The binder covers a patch of the small ubiquitin-related modifier (SUMO) where an exposed β-strand runs beside loops rich in glutamate and aspartate. This surface offers backbone hydrogen bonds, a few nonpolar side chains and considerable negative charge.

Target sequence: MSDREVKPSTEDLGDKIKNEDIKLKVIGQDSSEIYFKVKMTTPLEKLKESYCERQGVPVNSLRFLFEGQRIADNHTPKELGMEEDDVIEVYWEQMGGHSAV

Starting minibinder, 92 residues long: SMRVELYGDDIEYIRLEVRDKNEEGRPGGFLVIAMKDGRRFYFRIRKEIRALRAINFARQMARESRSPRDRRVLREVVRILEELLRRIRAAQ

Computed backbone of the complex, before any changes:
């Protein structure tokens, strides 16, 4: 039952109008934009893994920020207060003091 | 709507847009703080909690800054955000 939707059944809508998915924009350092559709209660680990896979880099090589807060694997959009079209900024993990990347 | 652009020492630029009516017909704003080291912080402000988060972030950055210029620009951002927060609360 832990895999049930966070929201109660809203079947008065008849179709899932109150779906818990939101679209998030991930902005890379090259100004590329990739959108991910995620559930409000699902950990963002999958988003981070999918982004790294698309970029061809190891999953631990990038850090993901939302409004100045580092996104941990177990954070969910709900916990972070994310909304539709919110932005996630991506940077390389620092290894030896390089700035800005 | 109102647009503000500010510059600092460690801050490359701050862009803040405040609107009387956003796409939902309510007060709102958008804040970008861009650091010269390449970091960028985005705040999309449509609700009280998001405004409070942006205010707290800007206040903390000002407290940690060693640049009088950066502290001054961040305090100005806080003043604008506090006015936006008052408008968001009034529209609830």
């Amino acid at each position: 039952m832990s895999d049930r939707e966070v929201k109660p059944s809203t079947e008065d809508l008849g179709d899932k109008i109150k779906n818990e998915d939101i679209k998030l924009k991930v902005i890379g350092q090259d100004s590329s934009e990739i959108y991910f559709k995620v559930k409000m209660t699902t950990p963002l680990e999958k988003l981070k893994e999918s982004y790294c896979e698309r970029q061809g880099v190891p999953v631990n090589s990038l850090r993901f920020l939302f409004e100045g807060q580092r996104i941990a694997d177990n954070h969910t959009p709900k916990e972070l207060g994310m909304e539709e079209d919110d932005v996630i900024e991506v940077y390389w993990e620092q290894m030896g003091g390089h700035s800005a990347v | 709507s109102m647009r503000v652009e500010l510059y600092g020492d460690d801050i490359e630029y701050i862009r803040l847009e405040v609107r009387d009516k956003n796409e939902e017909g309510r007060p709102g704003g958008f804040l970008v703080i861009a650091m010269k080291d390449g970091r960028r912080f985005y705040f999309r402000i449509r609700k009280e909690i998001r405004a409070l988060r942006a205010i707290n972030f800007a206040r903390q950055m000002a407290r940690e800054s060693r640049s009088p210029r950066d502290r001054r620009v961040l305090r100005e951002v806080v003043r604008i955000l506090e006015e936006l927060l008052r408008r968001i609360r009034a529209a609830q």

All structures and binding effects described here are computed, not measured.

In the starting model, the binder's fourth strand lies along the target. Arg40 makes a backbone hydrogen bond to target Tyr91, Phe41 rests on target Gly68, Tyr42 on target Val87 and Glu89, and Phe43 on target Glu67. In the following loop, Arg46 and Lys47 form salt bridges with target Glu83. From the binder's first helix, Arg50 and Arg53 reach the acidic loops, and Phe57 meets target Gly68.

Each mutant is built on and compared with the baseline, the best design so far. Residues belong to the binder unless marked as the target's.

## Mutant 1: Gly38

With isoleucine in place of Gly38, predicted binding is far inferior to that of the starting design. The glycine, in the fourth strand, only grazes target Tyr91, yet the mutant cannot be placed reliably on the target. A bulky, branched residue may not tolerate the space or backbone shape available here. Glycine stays.

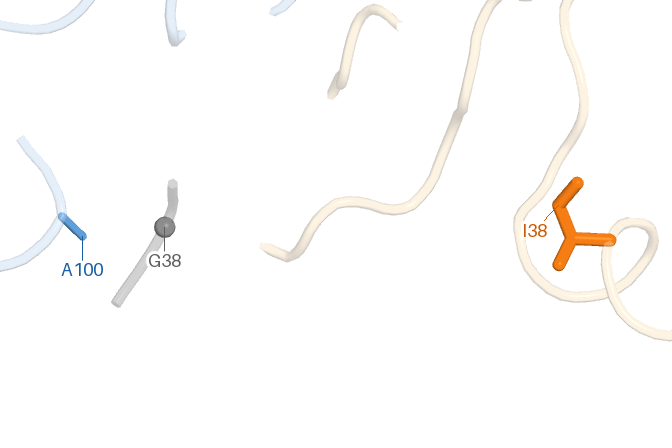
Isoleucine (orange) in place of Gly38 (gray), laid onto the baseline pose, with target Ala100 (blue). Dashes in these pictures mark polar contacts in a single prediction; a bond that most other predictions lack is treated as absent in the text.

## Mutant 2: Val4

Applied to the baseline, leucine in place of Val4 is predicted to be roughly neutral for binding. Neither side chain at this first-strand position holds a contact with the target, and the binder appears to accommodate the extra carbon. The baseline keeps valine.

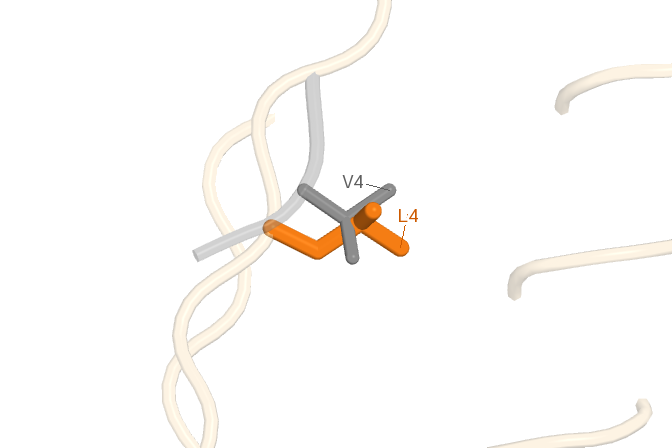
Leucine in place of Val4, with no target residue near enough to draw.

## Mutant 3: Tyr42

With glutamate in place of Tyr42, predicted affinity falls. The tyrosine lies against target Val87 and Glu89, whereas the mutant has no dependable bound structure. Glutamate probably gives up the ring's packing while bringing a negative charge toward an acidic neighbor. Tyrosine is retained.

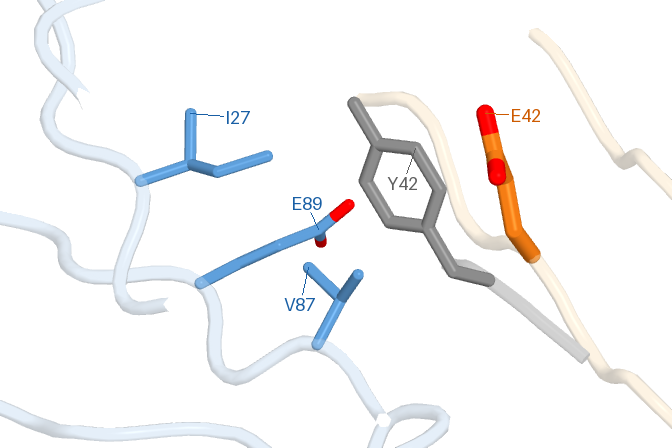
Glutamate in place of Tyr42, with target Ile27, Val87 and Glu89.

## Mutant 4: Phe43

For modelled binding, asparagine in place of Phe43 is very harmful. The phenylalanine sits against target Glu67, and without it the binder's position becomes uncertain. Even a glutamate has nonpolar carbons for a ring to cover, and the small, polar asparagine may lose both this packing and support within the binder. The mutation is dropped.

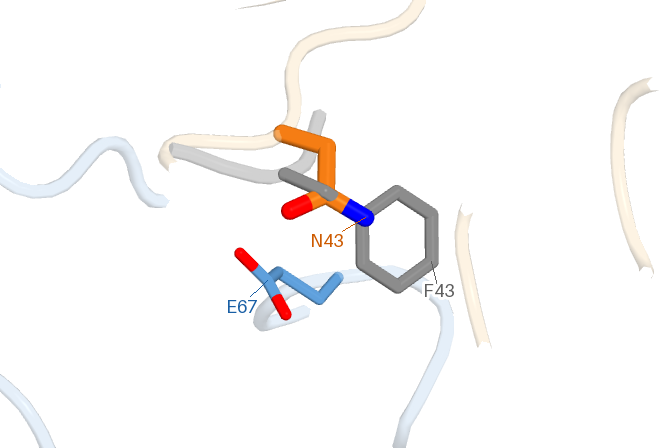
Asparagine in place of Phe43, with target Glu67.

## Mutant 5: Gly28

The mutant with serine in place of Gly28 is set against the baseline, and its predicted binding is superior. Neither residue at this third-strand position makes a lasting target contact, and elsewhere Arg53 loses its salt bridge to target Glu67. The contacts therefore do not explain the gain, although serine may steady a flexible backbone. This mutant becomes the baseline.

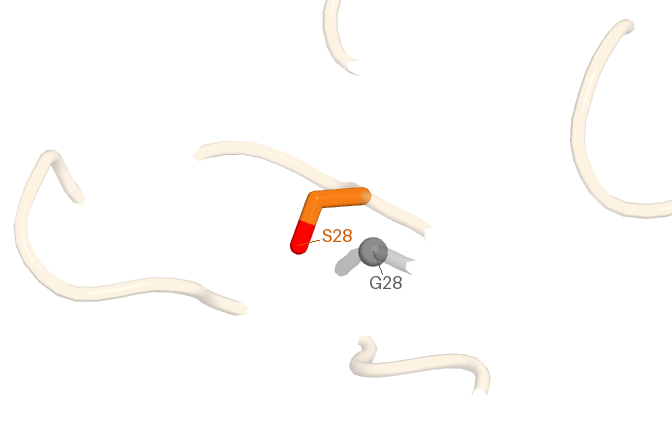
Serine in place of Gly28, with no target residue close enough to show.

## Mutant 6: Val4

Applied to the new baseline, isoleucine in place of Val4 is predicted to disfavor binding. Neither residue engages the target. Elsewhere, Arg53 regains its salt bridge to target Glu67, while Phe41 loses a contact it has in the baseline with target Val101. Since leucine is tolerated in the earlier background, the cause may be isoleucine's shape within the fold more than its size. Valine stays.

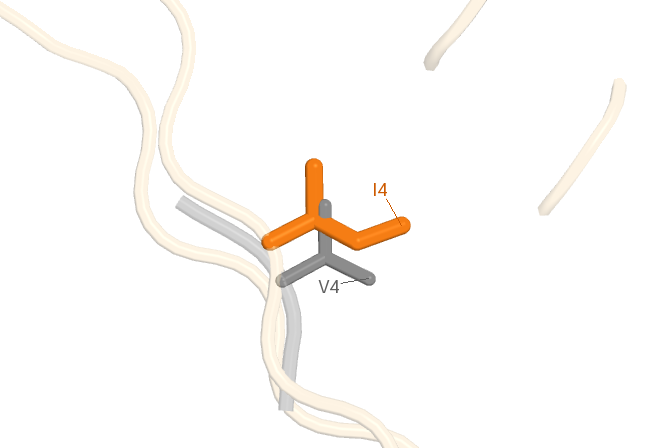
Isoleucine in place of Val4, with no target residue within drawing range.

## Mutant 7: Phe41 and Lys47

With valine in place of Phe41 and serine in place of Lys47, predicted affinity rises greatly. Position 41 exchanges contacts with target Gly68 and Val101 for packing against target Glu67. Position 47 gives up its packing and salt bridge with target Glu83, and Arg53 recovers its salt bridge to target Glu67.

Compact, strand-favoring valine may seat the fourth strand better, but the effects of the two mutations cannot be separated. Both enter the baseline.

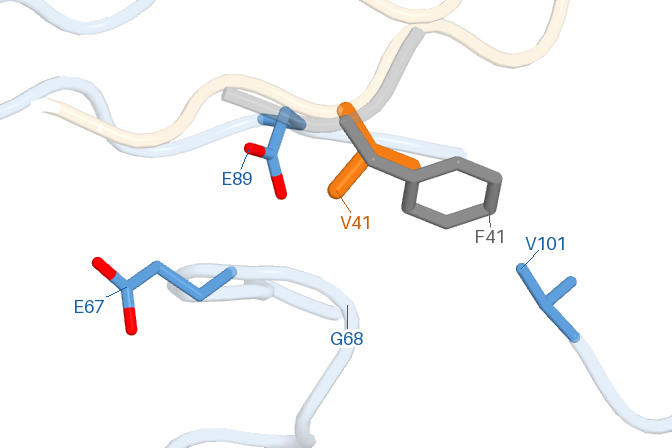
Valine in place of Phe41, with target Glu67, Gly68, Glu89 and Val101.

## Mutant 8: Val41 and Arg46

Leucine in place of Val41 together with threonine in place of Arg46 is very harmful to computed binding. Leucine loses valine's packing against target Glu67 and merely brushes target Gly68, Glu89 and Tyr91. Arg46 forms a salt bridge with target Glu83 and a hydrogen bond to the backbone of target Glu84, while threonine offers only a hydrogen bond to target Glu83.

Elsewhere, Arg44 gains a salt bridge with target Asp86 and Arg39 leaves target Val101. Poorer strand packing and lost charge may both contribute, and neither mutation is kept.

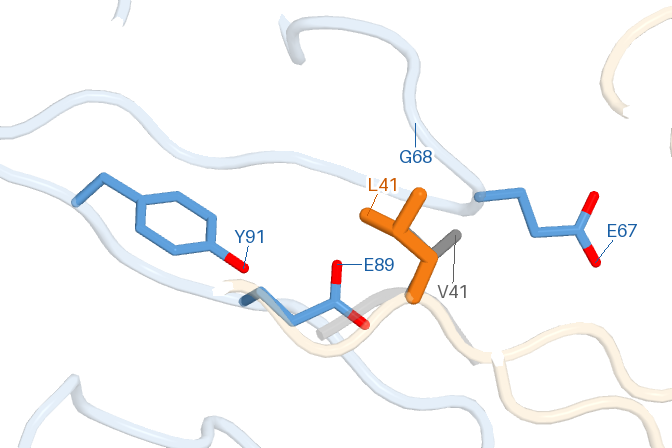
Leucine in place of Val41, with target Glu67, Gly68, Glu89 and Tyr91.

## Mutant 9: Arg44

Set against the baseline, the mutant with glutamate in place of Arg44 shows far inferior predicted binding. This fourth-strand arginine only skims target Glu67, Glu84, Asp85 and Asp86, but the mutant yields no convincing complex. Charges interact without close contact, so a carboxylate among these acids is probably repelled. Arginine remains.

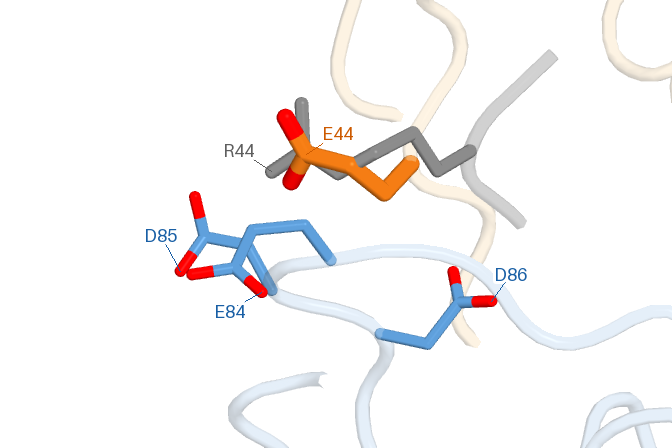
Glutamate in place of Arg44, with target Glu84, Asp85 and Asp86.

## Mutant 10: Tyr42 and Arg44

Applied together, leucine in place of Tyr42 and tyrosine in place of Arg44 strongly disfavor modelled binding. In the baseline, Tyr42 covers target Ile27, Val87 and Glu89 and makes a backbone hydrogen bond to the last, while Arg44 hovers by the acidic loops. The mutant's placement is unresolved. Leucine may cover the patch less well, and tyrosine removes a positive charge, but either could dominate. The baseline stands.

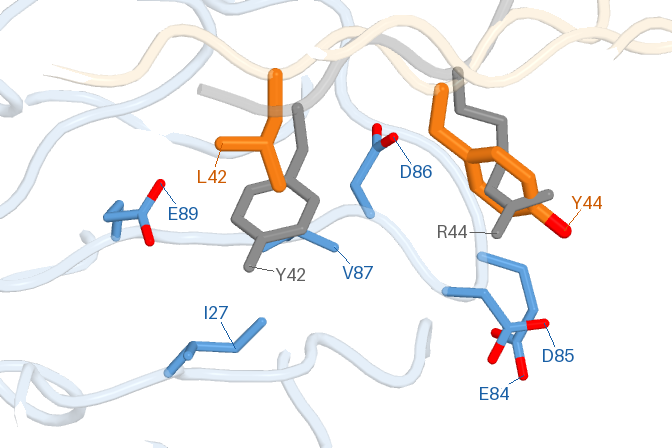
Leucine in place of Tyr42 and tyrosine in place of Arg44, with target Ile27, Glu84, Asp85, Asp86, Val87 and Glu89.

## Mutant 11: Glu5

With arginine in place of Glu5, the binder gains predicted affinity. This first-strand position has no persistent target contact before or after, so no direct interaction accounts for the result. A more positive net charge may suit the acidic target surface. Arg5 is carried forward.

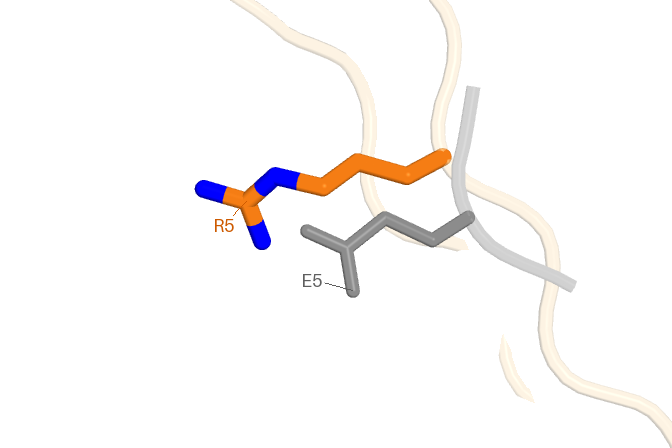
Arginine in place of Glu5, with no target residue near enough to appear.

## Mutant 12: Phe30 and Arg50

For predicted binding, leucine in place of Phe30 with valine in place of Arg50 is severely damaging. Phe30, in the third strand, lightly touches target Val87. Arg50 forms salt bridges with target Glu67, Glu83 and Asp86 and a hydrogen bond to the backbone of target Gly81.

No trustworthy bound arrangement emerges for the mutant. Valine cannot reproduce that polar network, which is a likely cause, although the change at position 30 may also disturb the fold. Both mutations are discarded.

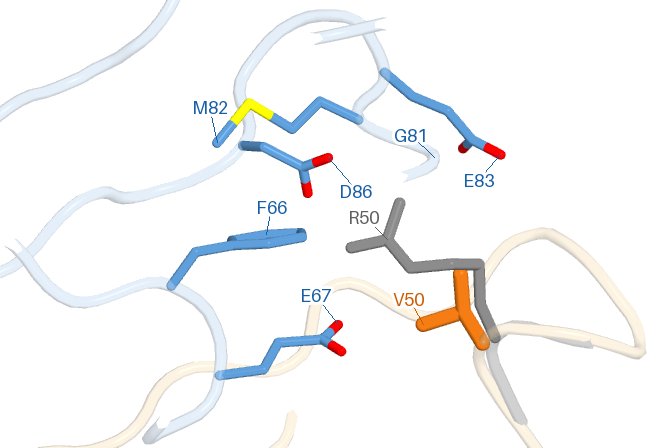
Valine in place of Arg50, laid onto the baseline pose, with target residues including Glu67, Gly81, Glu83 and Asp86.

## Mutant 13: Arg40 and Arg50

The mutant with phenylalanine in place of Arg40 and tyrosine in place of Arg50 is far inferior to the baseline in computed binding, and its position on the target is uncertain. Arg40 bonds to target Tyr91 through the backbone, which phenylalanine could in principle also do. Tyrosine, however, cannot replace the salt bridges of Arg50. Either lost charge may matter, and both arginines stay.

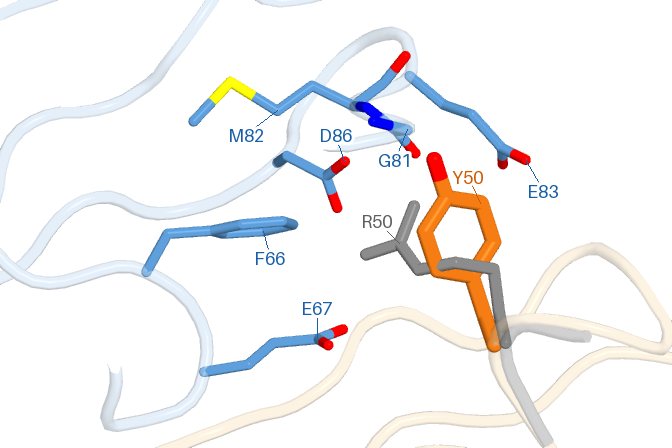
Tyrosine in place of Arg50, superimposed on the baseline pose, with target residues including Glu67, Gly81, Glu83 and Asp86.

## Mutant 14: Tyr42 and Arg53

Introduced into the baseline, methionine in place of Tyr42 and phenylalanine in place of Arg53 are predicted to disfavor binding strongly. Tyr42 rests on the target's strand residues, while Arg53 pairs with target Glu67 and donates a hydrogen bond to the backbone of target Leu80. The mutant cannot be placed with confidence. Flexible methionine may be a poor substitute for a flat ring, and phenylalanine supplies neither of arginine's interactions. Neither mutation is adopted.

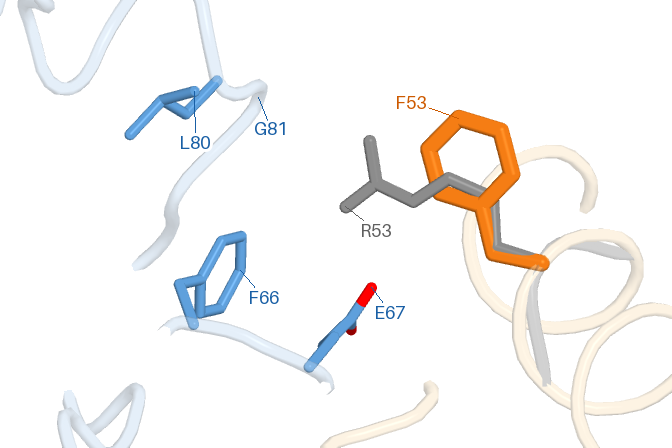
Phenylalanine in place of Arg53, laid onto the baseline pose, with target Phe66, Glu67, Leu80 and Gly81.

## Mutant 15: Arg53

With alanine in place of Arg53, much predicted affinity is lost. The salt bridge to target Glu67 dwindles to a glancing contact, and the hydrogen bond to target Leu80 disappears. New packing between Arg50 and target Phe66 does not compensate. This single mutation isolates Arg53 and suggests that its reach and polar tip matter. The arginine is kept.

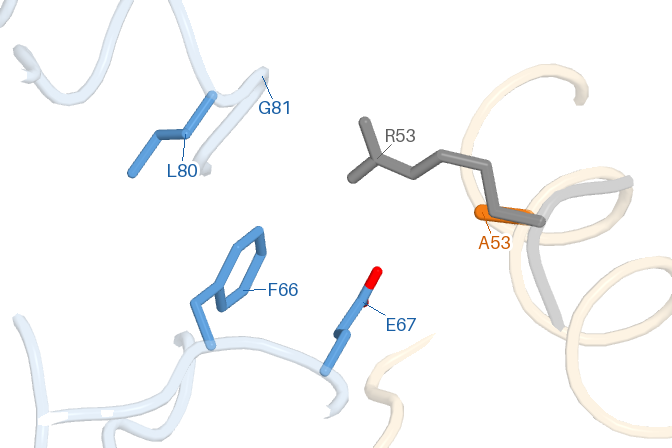
Alanine in place of Arg53, with target Phe66, Glu67, Leu80 and Gly81.

## Mutant 16: Glu64

For predicted binding, valine in place of Glu64 is of little consequence. Neither residue at this site in the first helix holds on to the target. Removing a negative charge evidently does not help everywhere, and the baseline is unchanged.

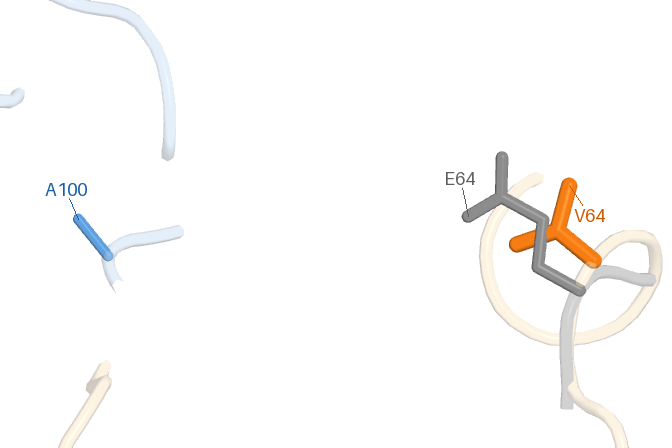
Valine in place of Glu64, with target Ala100.

## Mutant 17: Arg50 and Arg53

Compared with the baseline, the mutant with alanine in place of Arg50 and methionine in place of Arg53 has far inferior predicted binding. The arginines tie the helix to target Glu67, Glu83 and Asp86 and to the backbone of target Leu80 and Gly81. Without them, no reliable complex is found, presumably because neither replacement offers charge or comparable hydrogen bonds. Both mutations are set aside.

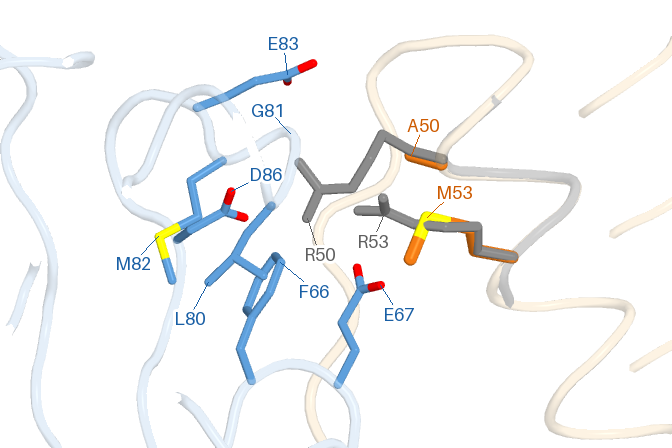
Alanine in place of Arg50 and methionine in place of Arg53, laid onto the baseline pose, with target residues including Glu67, Leu80, Gly81, Glu83 and Asp86.

## The final design and what the predictions favor

The best design is mutant 11, which carries arginine in place of Glu5, serine in place of Gly28, valine in place of Phe41 and serine in place of Lys47. Its predicted binding is far better than that of the starting design, and its interface is modelled with confidence.

Final sequence: SMRVRLYGDDIEYIRLEVRDKNEEGRPSGFLVIAMKDGRRVYFRIRSEIRALRAINFARQMARESRSPRDRRVLREVVRILEELLRRIRAAQ

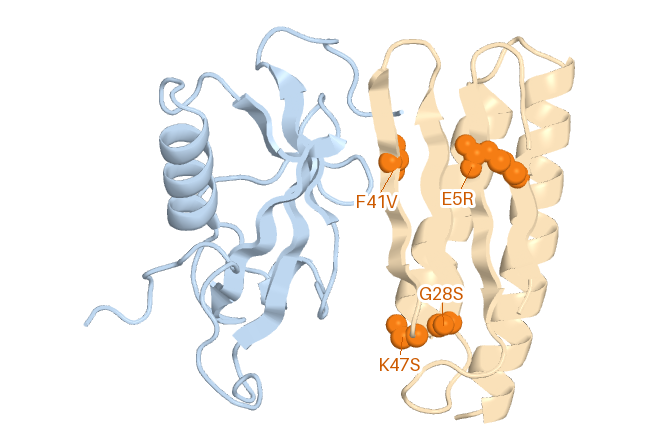
The final complex, with the target pale blue, the binder pale orange and the side chains that differ from the start as orange spheres.

The predictions favor a closely fitted strand with positive charge beside it. Along the strand, Arg40 supplies a backbone hydrogen bond to target Tyr91, and an aromatic Tyr42 covers target Ile27, Val87 and Glu89. Phe43 and a compact Val41 lie against target Glu67, though the evidence for valine comes only from paired mutations.

Facing the acidic loops, the models favor arginine. Arg50 and Arg53 combine salt bridges with hydrogen bonds to the target's backbone. In the final model, Arg44 bonds to the backbone of target Asp85, and Arg46 engages target Glu84 and Asp85. Lys47 is dispensable, at least alongside Val41, and Ser28 and Arg5 improve predicted binding without steady target contacts.

The predictions argue against acids at positions 42 and 44, a small polar residue at 43, and isoleucine at 38 or 4. They also favor leaving Tyr42, Arg50 and Arg53 intact, since every mutant that replaces any of them is expected to bind less well.